# An antibody against the strands of ErpA

A phenylalanine on a strand of the putative iron-sulfur cluster insertion protein ErpA, from Cupriavidus metallidurans, offered its ring to the heavy chain of a designed antibody Fv. Around it lay a mix of hydrophobic and polar side chains. All structures and outcomes described here were computed, and none was confirmed by experiment.

Target sequence: MNAVAEAPATEDVPAPFVFTDSAADKVKQLIEEEGNAELKLRVFVQGGGCSGFQYGFTFDEDVNEDDTTMVKNGVTLLIDSMSYQYLVGAEIDYKEDINGAQFVIKNPNASTTCGCGSSFSV

Starting antibody: VH: QITLKESGPTLVKPTQTLTLTCTFSGFSVHSEFGQASWIRQPPGKALEWLASIDSLDINYNNPSLKSRLTVTKDTSKNQVVLTMTNMDPVDTATYYCARANFKGASVLVMDVWGQGTLVTVSS VL: DIQMTQSPSSLSTSVGDRVTITCRASQGIDNFLAWYQQKPGKAPKLLIYAASTLQSGVASRFSGSGSGTDFTFTISSLQPEDVATYFCQQNYSYPWTFGQGTKLEIK

Predicted structure:
Amino acid sequence: MNAVAEAPATEDVPAPFVFTDSAADKVKQLIEEEGNAELKLRVFVQGGGCSGFQYGFTFDEDVNEDDTTMVKNGVTLLIDSMSYQYLVGAEIDYKEDINGAQFVIKNPNASTTCGCGSSFSV
Amino acid sequence: QITLKESGPTLVKPTQTLTLTCTFSGFSVHSEFGQASWIRQPPGKALEWLASIDSLDINYNNPSLKSRLTVTKDTSKNQVVLTMTNMDPVDTATYYCARANFKGASVLVMDVWGQGTLVTVSS
Amino acid sequence: DIQMTQSPSSLSTSVGDRVTITCRASQGIDNFLAWYQQKPGKAPKLLIYAASTLQSGVASRFSGSGSGTDFTFTISSLQPEDVATYFCQQNYSYPWTFGQGTKLEIK
């Protein structure tokens, strides 16, 4: 009871990664197409994009001990501890327009983003 | 147990569009296995990475060829499709598909390759 | 783009010899380097990733070392079945790029 203040602080902490409703719904659709309810979305940062770092996405059934997890609209997102520091405060969105549809990533940790949109520098 | 196989035309005329299909066996193209990649090798020359597609259908294209390349997935057939427009004799090569797998610590490696298919571009 | 330069371009040696092939990157790539073996008419086969990690099922006579820009691939004791072309590849940044290859033959 008297230690409740430490526990409630987690409810006010901003999410380390923002996963919009549009993106979560699209990912949920892709998982449903696979027919495997155990699938989770793994997001990672790979070195060496055109601006220094590259986002990576894969489905994964497993949760590793070092993963940060979050759930949005029934979709579980996994971020490994090495990638986490590069993704804090980042947002993944899914945009559709007359010309097409794509995932869009905004990353406040990035000082540049290459024209392809899939890489960044810090 | 995990295998990839390329299929498509072996002869294409200049300006035509090439469509190649990579069929996956032993895992799903949209499951936990990273990216599907296309790589080519002109006769007697180095390998050249063309494009990849990830589990979210995000394309990663070689900038030198970006406007010519499209990679899509057909999940009902467990296939990845490369479309390459405006073919030229210099595009003659063996074309491979590969699975690029996440190995942790941000390492992504092409650990399974198809056998390759030779595509000749000539009049 | 990151250029990968291999040396030598070809090598002829005897069964049982130690083979060394080098690969240099035009900029630092940390340990984001892979080595492949390619036999005539066949697809490349992954041998080593992360500069020094042996791929599952690959013989222990193959090894790799290096980081940054300078990398070395070694066959500790050449076997007849090792006749092939060997390539390095950086997976540090897109576009991923390959060395031009080293053709290994037996005398």

Residues labelled heavy or light belong to the antibody, and all others to ErpA. Numbering runs sequentially along each chain.

## Light CDR3 and the heavy chain's first two loops

The first mutant carried light N91S, replacing an asparagine whose backbone hydrogen-bonded to Gln46. It scored about level with the start, which remained the incumbent, or best design so far. Serine kept the bond, probably because a backbone interaction asks little of the side chain.

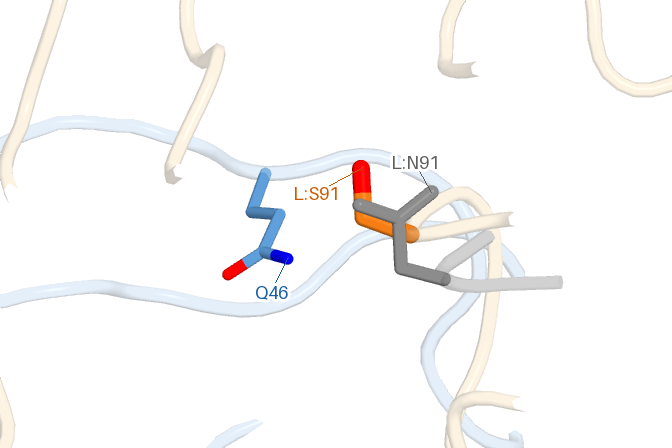
Light N91S beside Gln46, with the old side chain gray, the new one orange and the target blue. Only one of the repeated predictions is pictured each time, with dashes for its possible hydrogen bonds; the text follows the consensus of the predictions, so the two can differ.

Heavy L56M, at a leucine nestled against Leu41, Phe57, Phe59 and Phe103, was paired with light N91L at the Gln46 contact. This mutant came out far behind in the prediction. It could not be placed reliably on ErpA, leaving the responsible edit unknown.

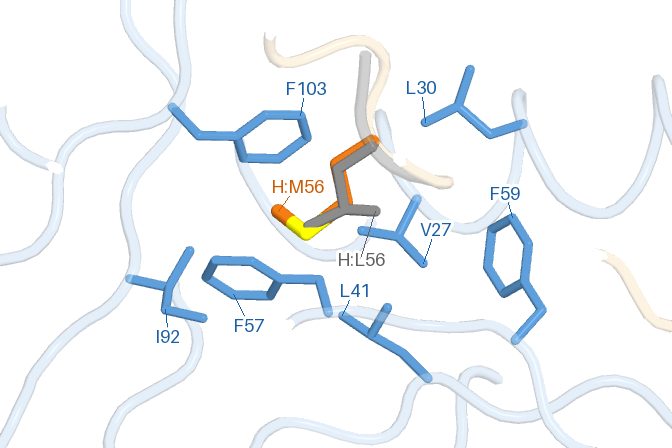
Heavy L56M with target Leu41, Phe57, Phe59 and Phe103.

Heavy S31M lengthened a serine that only grazed Glu34 and Phe59. Predicted binding hardly moved. Methionine reached both residues and Leu39, but heavy CDR2 lost contacts with Phe59, perhaps cancelling the gain.

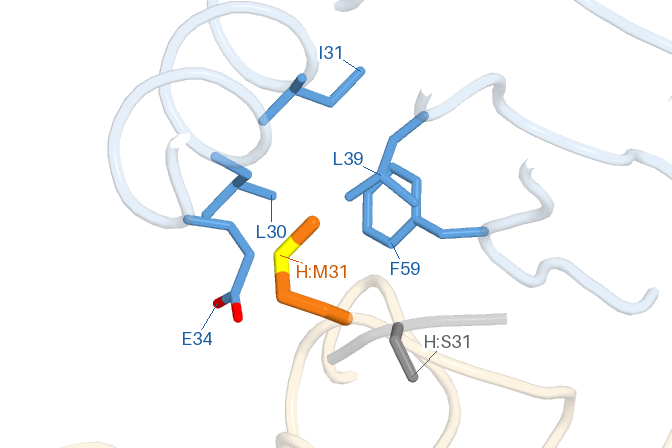
Heavy S31M near target Glu34, Leu39 and Phe59.

Heavy S55V replaced a serine that lay against Thr58 and Phe59 and hydrogen-bonded to the latter's backbone. The mutant was predicted to bind better and became the incumbent. Valine gave up that bond but kept both neighbors and added Phe57, suggesting that compact hydrophobic packing was worth more here than the hydroxyl.

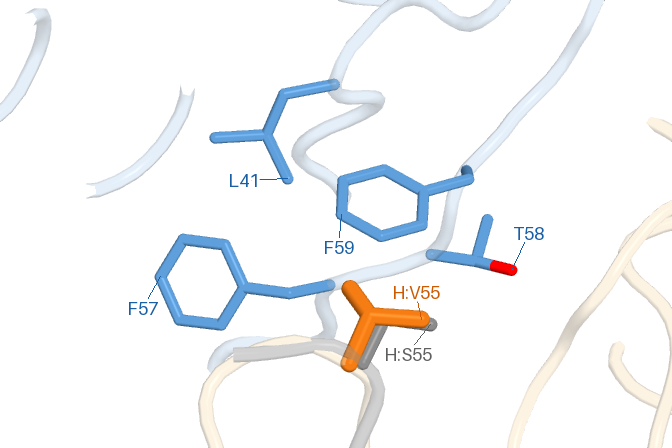
Heavy S55V beside target Phe57, Thr58 and Phe59.

Heavy F33I removed a ring that brushed Glu34, Thr58 and Phe59. The result was roughly a tie, so the incumbent stayed. Isoleucine touched Leu39 and its backbone bonded to Thr58 and Phe59, although lost contacts elsewhere may have offset this.

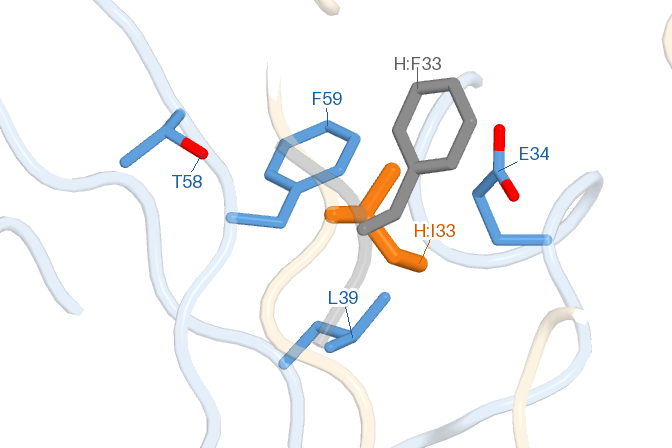
Heavy F33I with target Glu34, Leu39, Thr58 and Phe59.

Heavy F33L changed the same loosely engaged ring, alongside heavy L56I at the leucine touching Leu41, Phe57 and Phe103. The pair scored about even with the incumbent. Heavy Leu33 met Glu34 and Phe59, while heavy Ile56 traded Leu41 for Leu30. Keeping Phe57 and Phe103 covered may explain why isoleucine was tolerated.

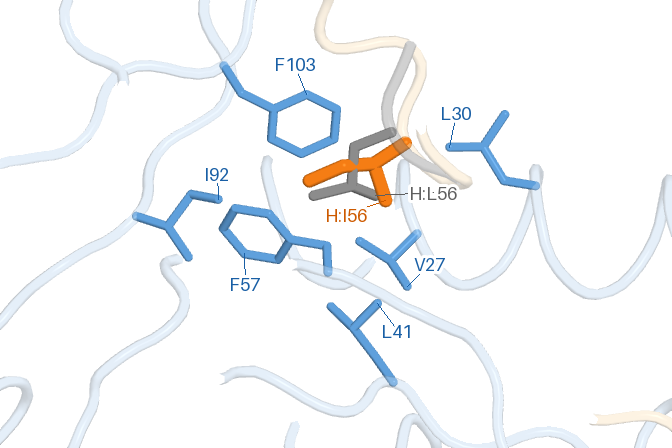
Heavy L56I among target Leu30, Leu41, Phe57 and Phe103.

## The Phe57 strand and its acidic end

One mutant combined heavy S28K, D54I and V55D. The serine had no stable partner, the aspartate touched Phe57, and the valine spanned Phe57 through Phe59. It scored far below the incumbent. The antibody shifted, with heavy Lys28 reaching Glu33 and Glu34, heavy Ile54 skimming Gln54, and heavy Asp55 bonding to the Phe57 backbone. Putting a charge against a hydrophobic patch was plausibly costly, though no edit was isolated.

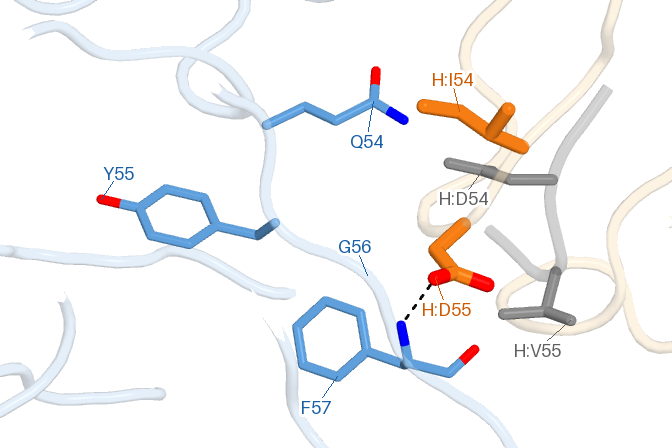
Heavy V55D and D54I near target Gln54 through Phe57, with the old binder laid onto the new pose.

Heavy S28F, V55F and Y60F put phenylalanine in place of the unengaged serine, the valine on the strand, and a tyrosine that touched Gln54 and bonded to the Tyr55 backbone. Predicted binding was far worse. No dependable pose emerged to show why.

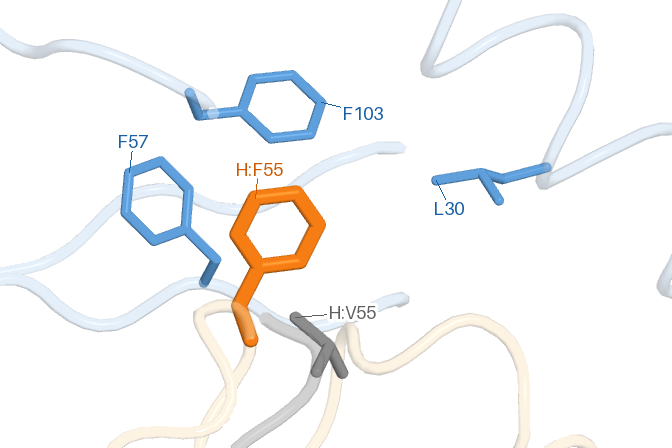
Heavy V55F with target Leu30, Phe57 and Phe103, with the old binder overlaid on the new pose.

Heavy V55F was then made alone, at the valine covering Phe57, Thr58 and Phe59. It too fell far behind in the prediction, without a trustworthy pose. This edit was therefore enough for a large loss, probably because the ring was too bulky for the space along the strand.

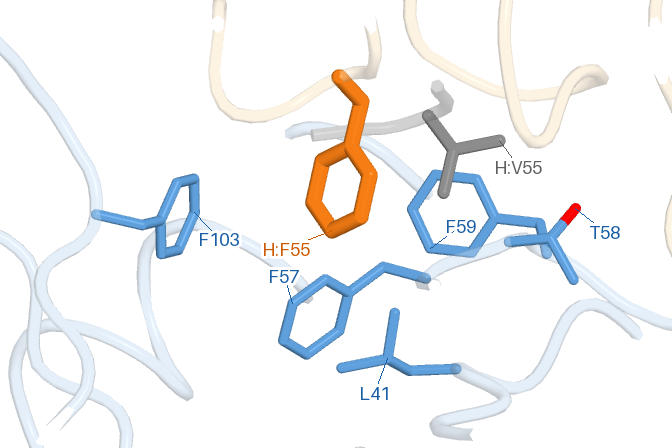
Heavy V55F with target Leu41, Phe57, Thr58, Phe59 and Phe103.

Heavy S31Y enlarged a serine that now just reached Glu61. The mutant scored much like the incumbent. Tyrosine lay against Asp62 and made a backbone bond with Glu61. As with methionine, the extra contact brought no advantage, suggesting a permissive position.

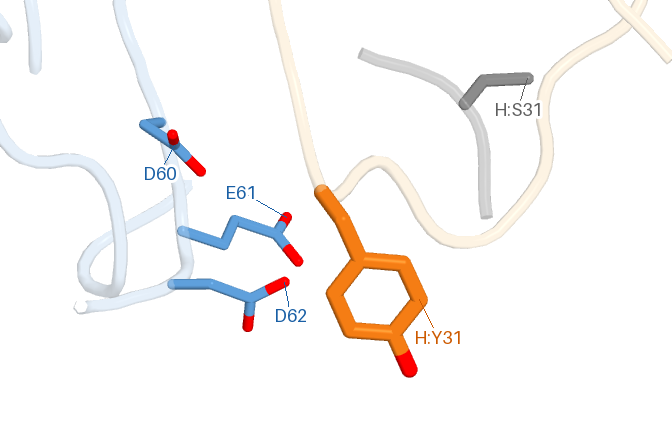
Heavy S31Y near target Asp60, Glu61 and Asp62, with the old binder superimposed on the new pose.

Heavy E32M removed a negative charge close to Asp60, while heavy L56Q put an amide where leucine had met Leu41, Phe57 and Phe103. Together they were predicted to bind far worse. The pose was too uncertain to interpret, but a polar group in that oily patch may have outweighed any relief from repulsion.

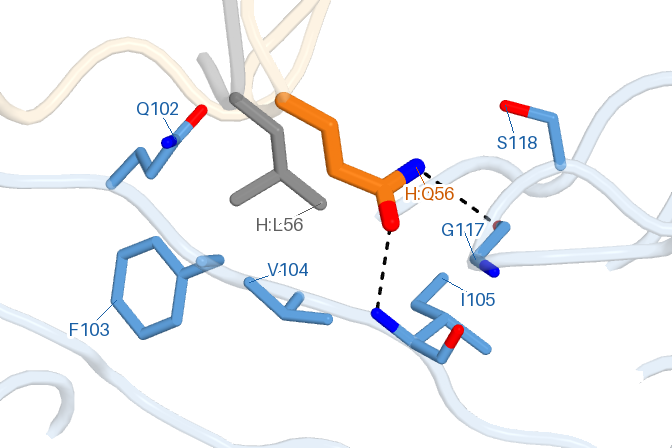
Heavy L56Q with target Phe103, Ile105 and Ser118, with the old binder laid onto the new pose.

Heavy D54V made the aspartate beside Phe57 hydrophobic. It scored far below the incumbent. Valine still touched Phe57, and although heavy Phe102 lost Thr58 and light Tyr92 lost its bond to Gly47, the contacts did not readily explain so large a drop.

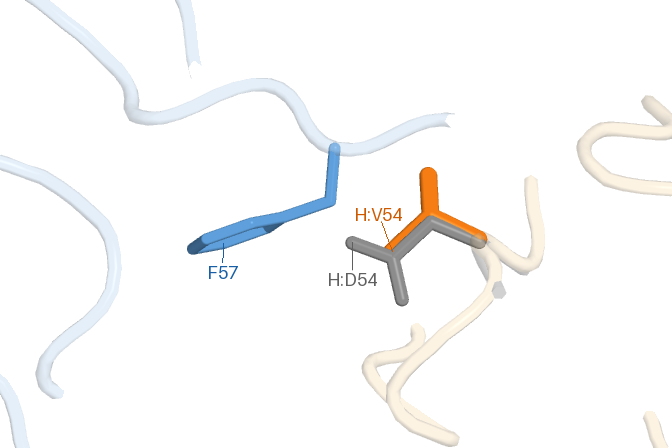
Heavy D54V beside target Phe57.

## Across the sheet, from Gln54 to Asp80

Heavy V55I, at the strand contact, came with heavy F102Y and S106Q. The phenylalanine had rested on Arg42, Phe44 and Thr58, and the serine had hydrogen-bonded to Val45, Gln46 and Ser83. The prediction was essentially unchanged. Each replacement kept its partners, and glutamine added Phe44 and Asp80, so these edits seemed largely to preserve the existing fit.

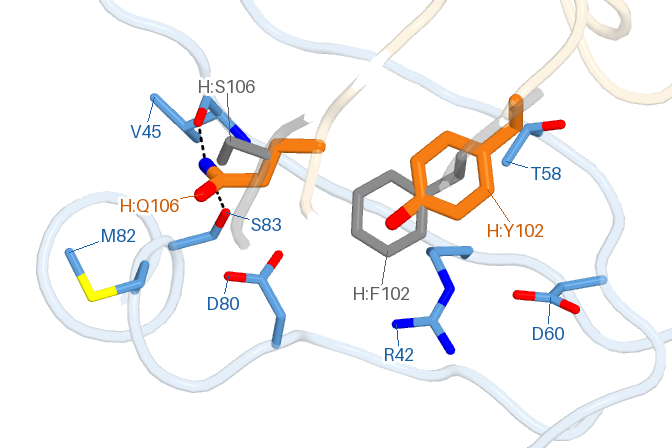
Heavy S106Q and F102Y with target Arg42, Val45, Thr58, Asp80 and Ser83.

Heavy I58S shrank an isoleucine that leaned on Phe57. This mutant came out behind in the prediction. Serine scarcely reached Phe57, pointing to lost hydrophobic cover as the likely cost.

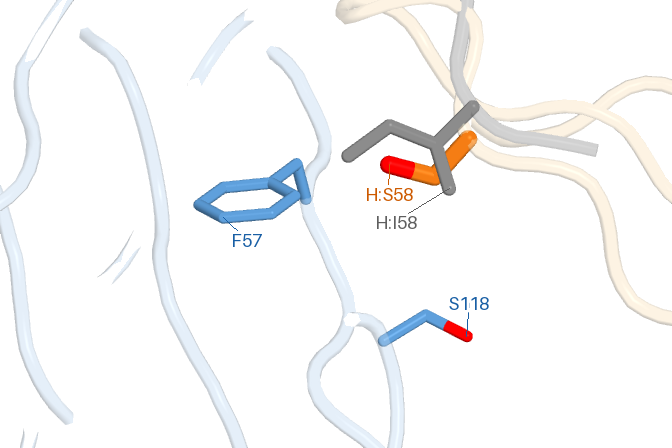
Heavy I58S with target Phe57 and Ser118.

Heavy Q35T changed a glutamine at the fringe of Phe44, Phe57 and Thr58, and heavy Y60Q replaced the tyrosine contacting Gln54 and the Tyr55 backbone. The pair scored slightly above the incumbent, and both edits were carried forward. Heavy Thr35 only grazed Phe57, while heavy Gln60 hydrogen-bonded to Gln54 and Ser118. Those polar partners may have suited an amide, but either edit could have supplied the small gain.

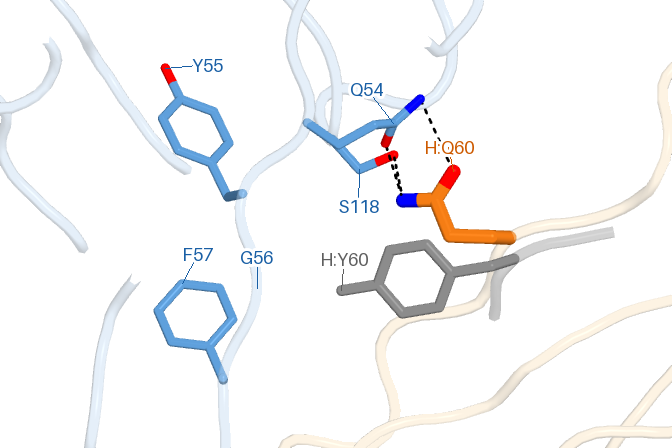
Heavy Y60Q near target Gln54, Tyr55 and Ser118.

Heavy V55L and Q60Y were combined with light Y94T. These changed the valine on the strand, the glutamine bonded to Gln54 and Ser118, and a tyrosine resting on Gln54. The mutant was predicted to bind worse. Heavy Leu55 kept valine's partners, heavy Tyr60 regained the Tyr55 bond, and light Thr94 bonded to Gly47, Gly49 and Gln54. Leucine's shape or the missing light-chain ring might have mattered, but the contacts did not settle it.

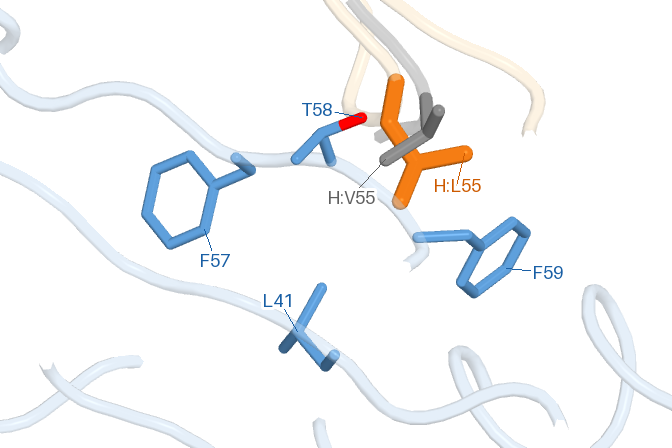
Heavy V55L beside target Leu41, Phe57, Thr58 and Phe59.

Another mutant introduced tyrosines through heavy Q60Y, heavy F102Y and light N91Y. The glutamine had bonded to Gln54 and Ser118, the phenylalanine had touched Arg42, Phe44, Thr58 and Asp80, and the asparagine's backbone had bonded to Gln46. It came out ahead in the prediction and became the incumbent. Heavy Tyr60 rested on Ser118, light Tyr91 kept the backbone bond, and heavy Tyr102 hydrogen-bonded to Asp80 while retaining its other partners. A hydroxyl suits a nearby carboxylate, but heavy F102Y could not take sole credit: it was never tested alone, and had earlier appeared, without that bond, in a mutant that merely tied.

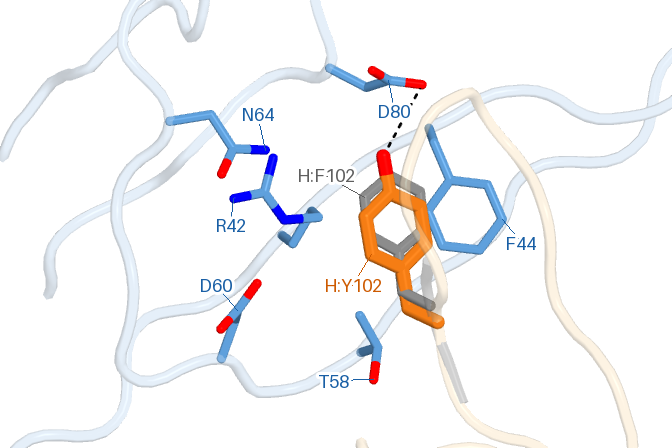
Heavy F102Y with target Arg42, Phe44, Thr58 and Asp80.

## The whole interface

That mutant was the best overall. It carried heavy Q35T, S55V and F102Y plus light N91Y, with heavy Tyr60 restored. It scored far above the start, and its predicted interface was moderately confident.

Final antibody: VH: QITLKESGPTLVKPTQTLTLTCTFSGFSVHSEFGTASWIRQPPGKALEWLASIDVLDINYNNPSLKSRLTVTKDTSKNQVVLTMTNMDPVDTATYYCARANYKGASVLVMDVWGQGTLVTVSS VL: DIQMTQSPSSLSTSVGDRVTITCRASQGIDNFLAWYQQKPGKAPKLLIYAASTLQSGVASRFSGSGSGTDFTFTISSLQPEDVATYFCQQYYSYPWTFGQGTKLEIK

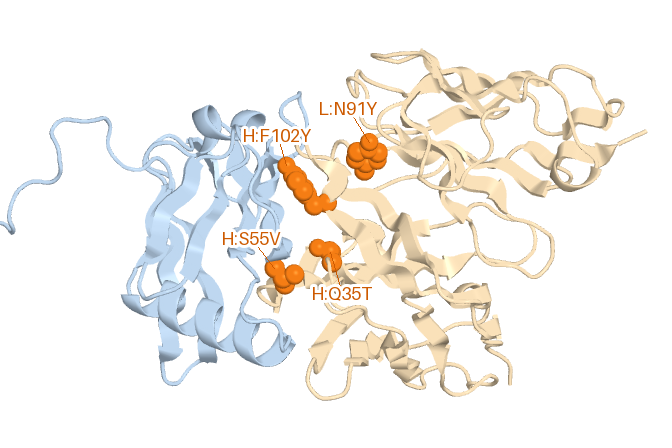
The final complex, with ErpA pale blue, the antibody pale orange and side chains that differ from the start as orange spheres.

The predictions favored aliphatic cover around ErpA's Phe57: valine at heavy 55, leucine at heavy 56 and isoleucine at heavy 58. Isoleucine was also tolerated at heavy 55 and 56 in combined mutants. Across the sheet, the favored design set an aromatic ring at heavy 102 against Arg42 and Phe44, with its hydroxyl reaching Asp80, and a polar side chain at heavy 106 bonding to Val45 and Ser83. The light chain held Gln46 and Gly47 through backbone bonds and met Gln54 with light Tyr94.

Heavy 31 and 33 accepted the substitutions tried without benefit. The clearest things to avoid, by prediction, were phenylalanine at heavy 55, serine at heavy 58, and valine in place of heavy Asp54. Aspartate at heavy 55 and glutamine or methionine at heavy 56 also looked unfavorable, though each was seen only alongside other edits.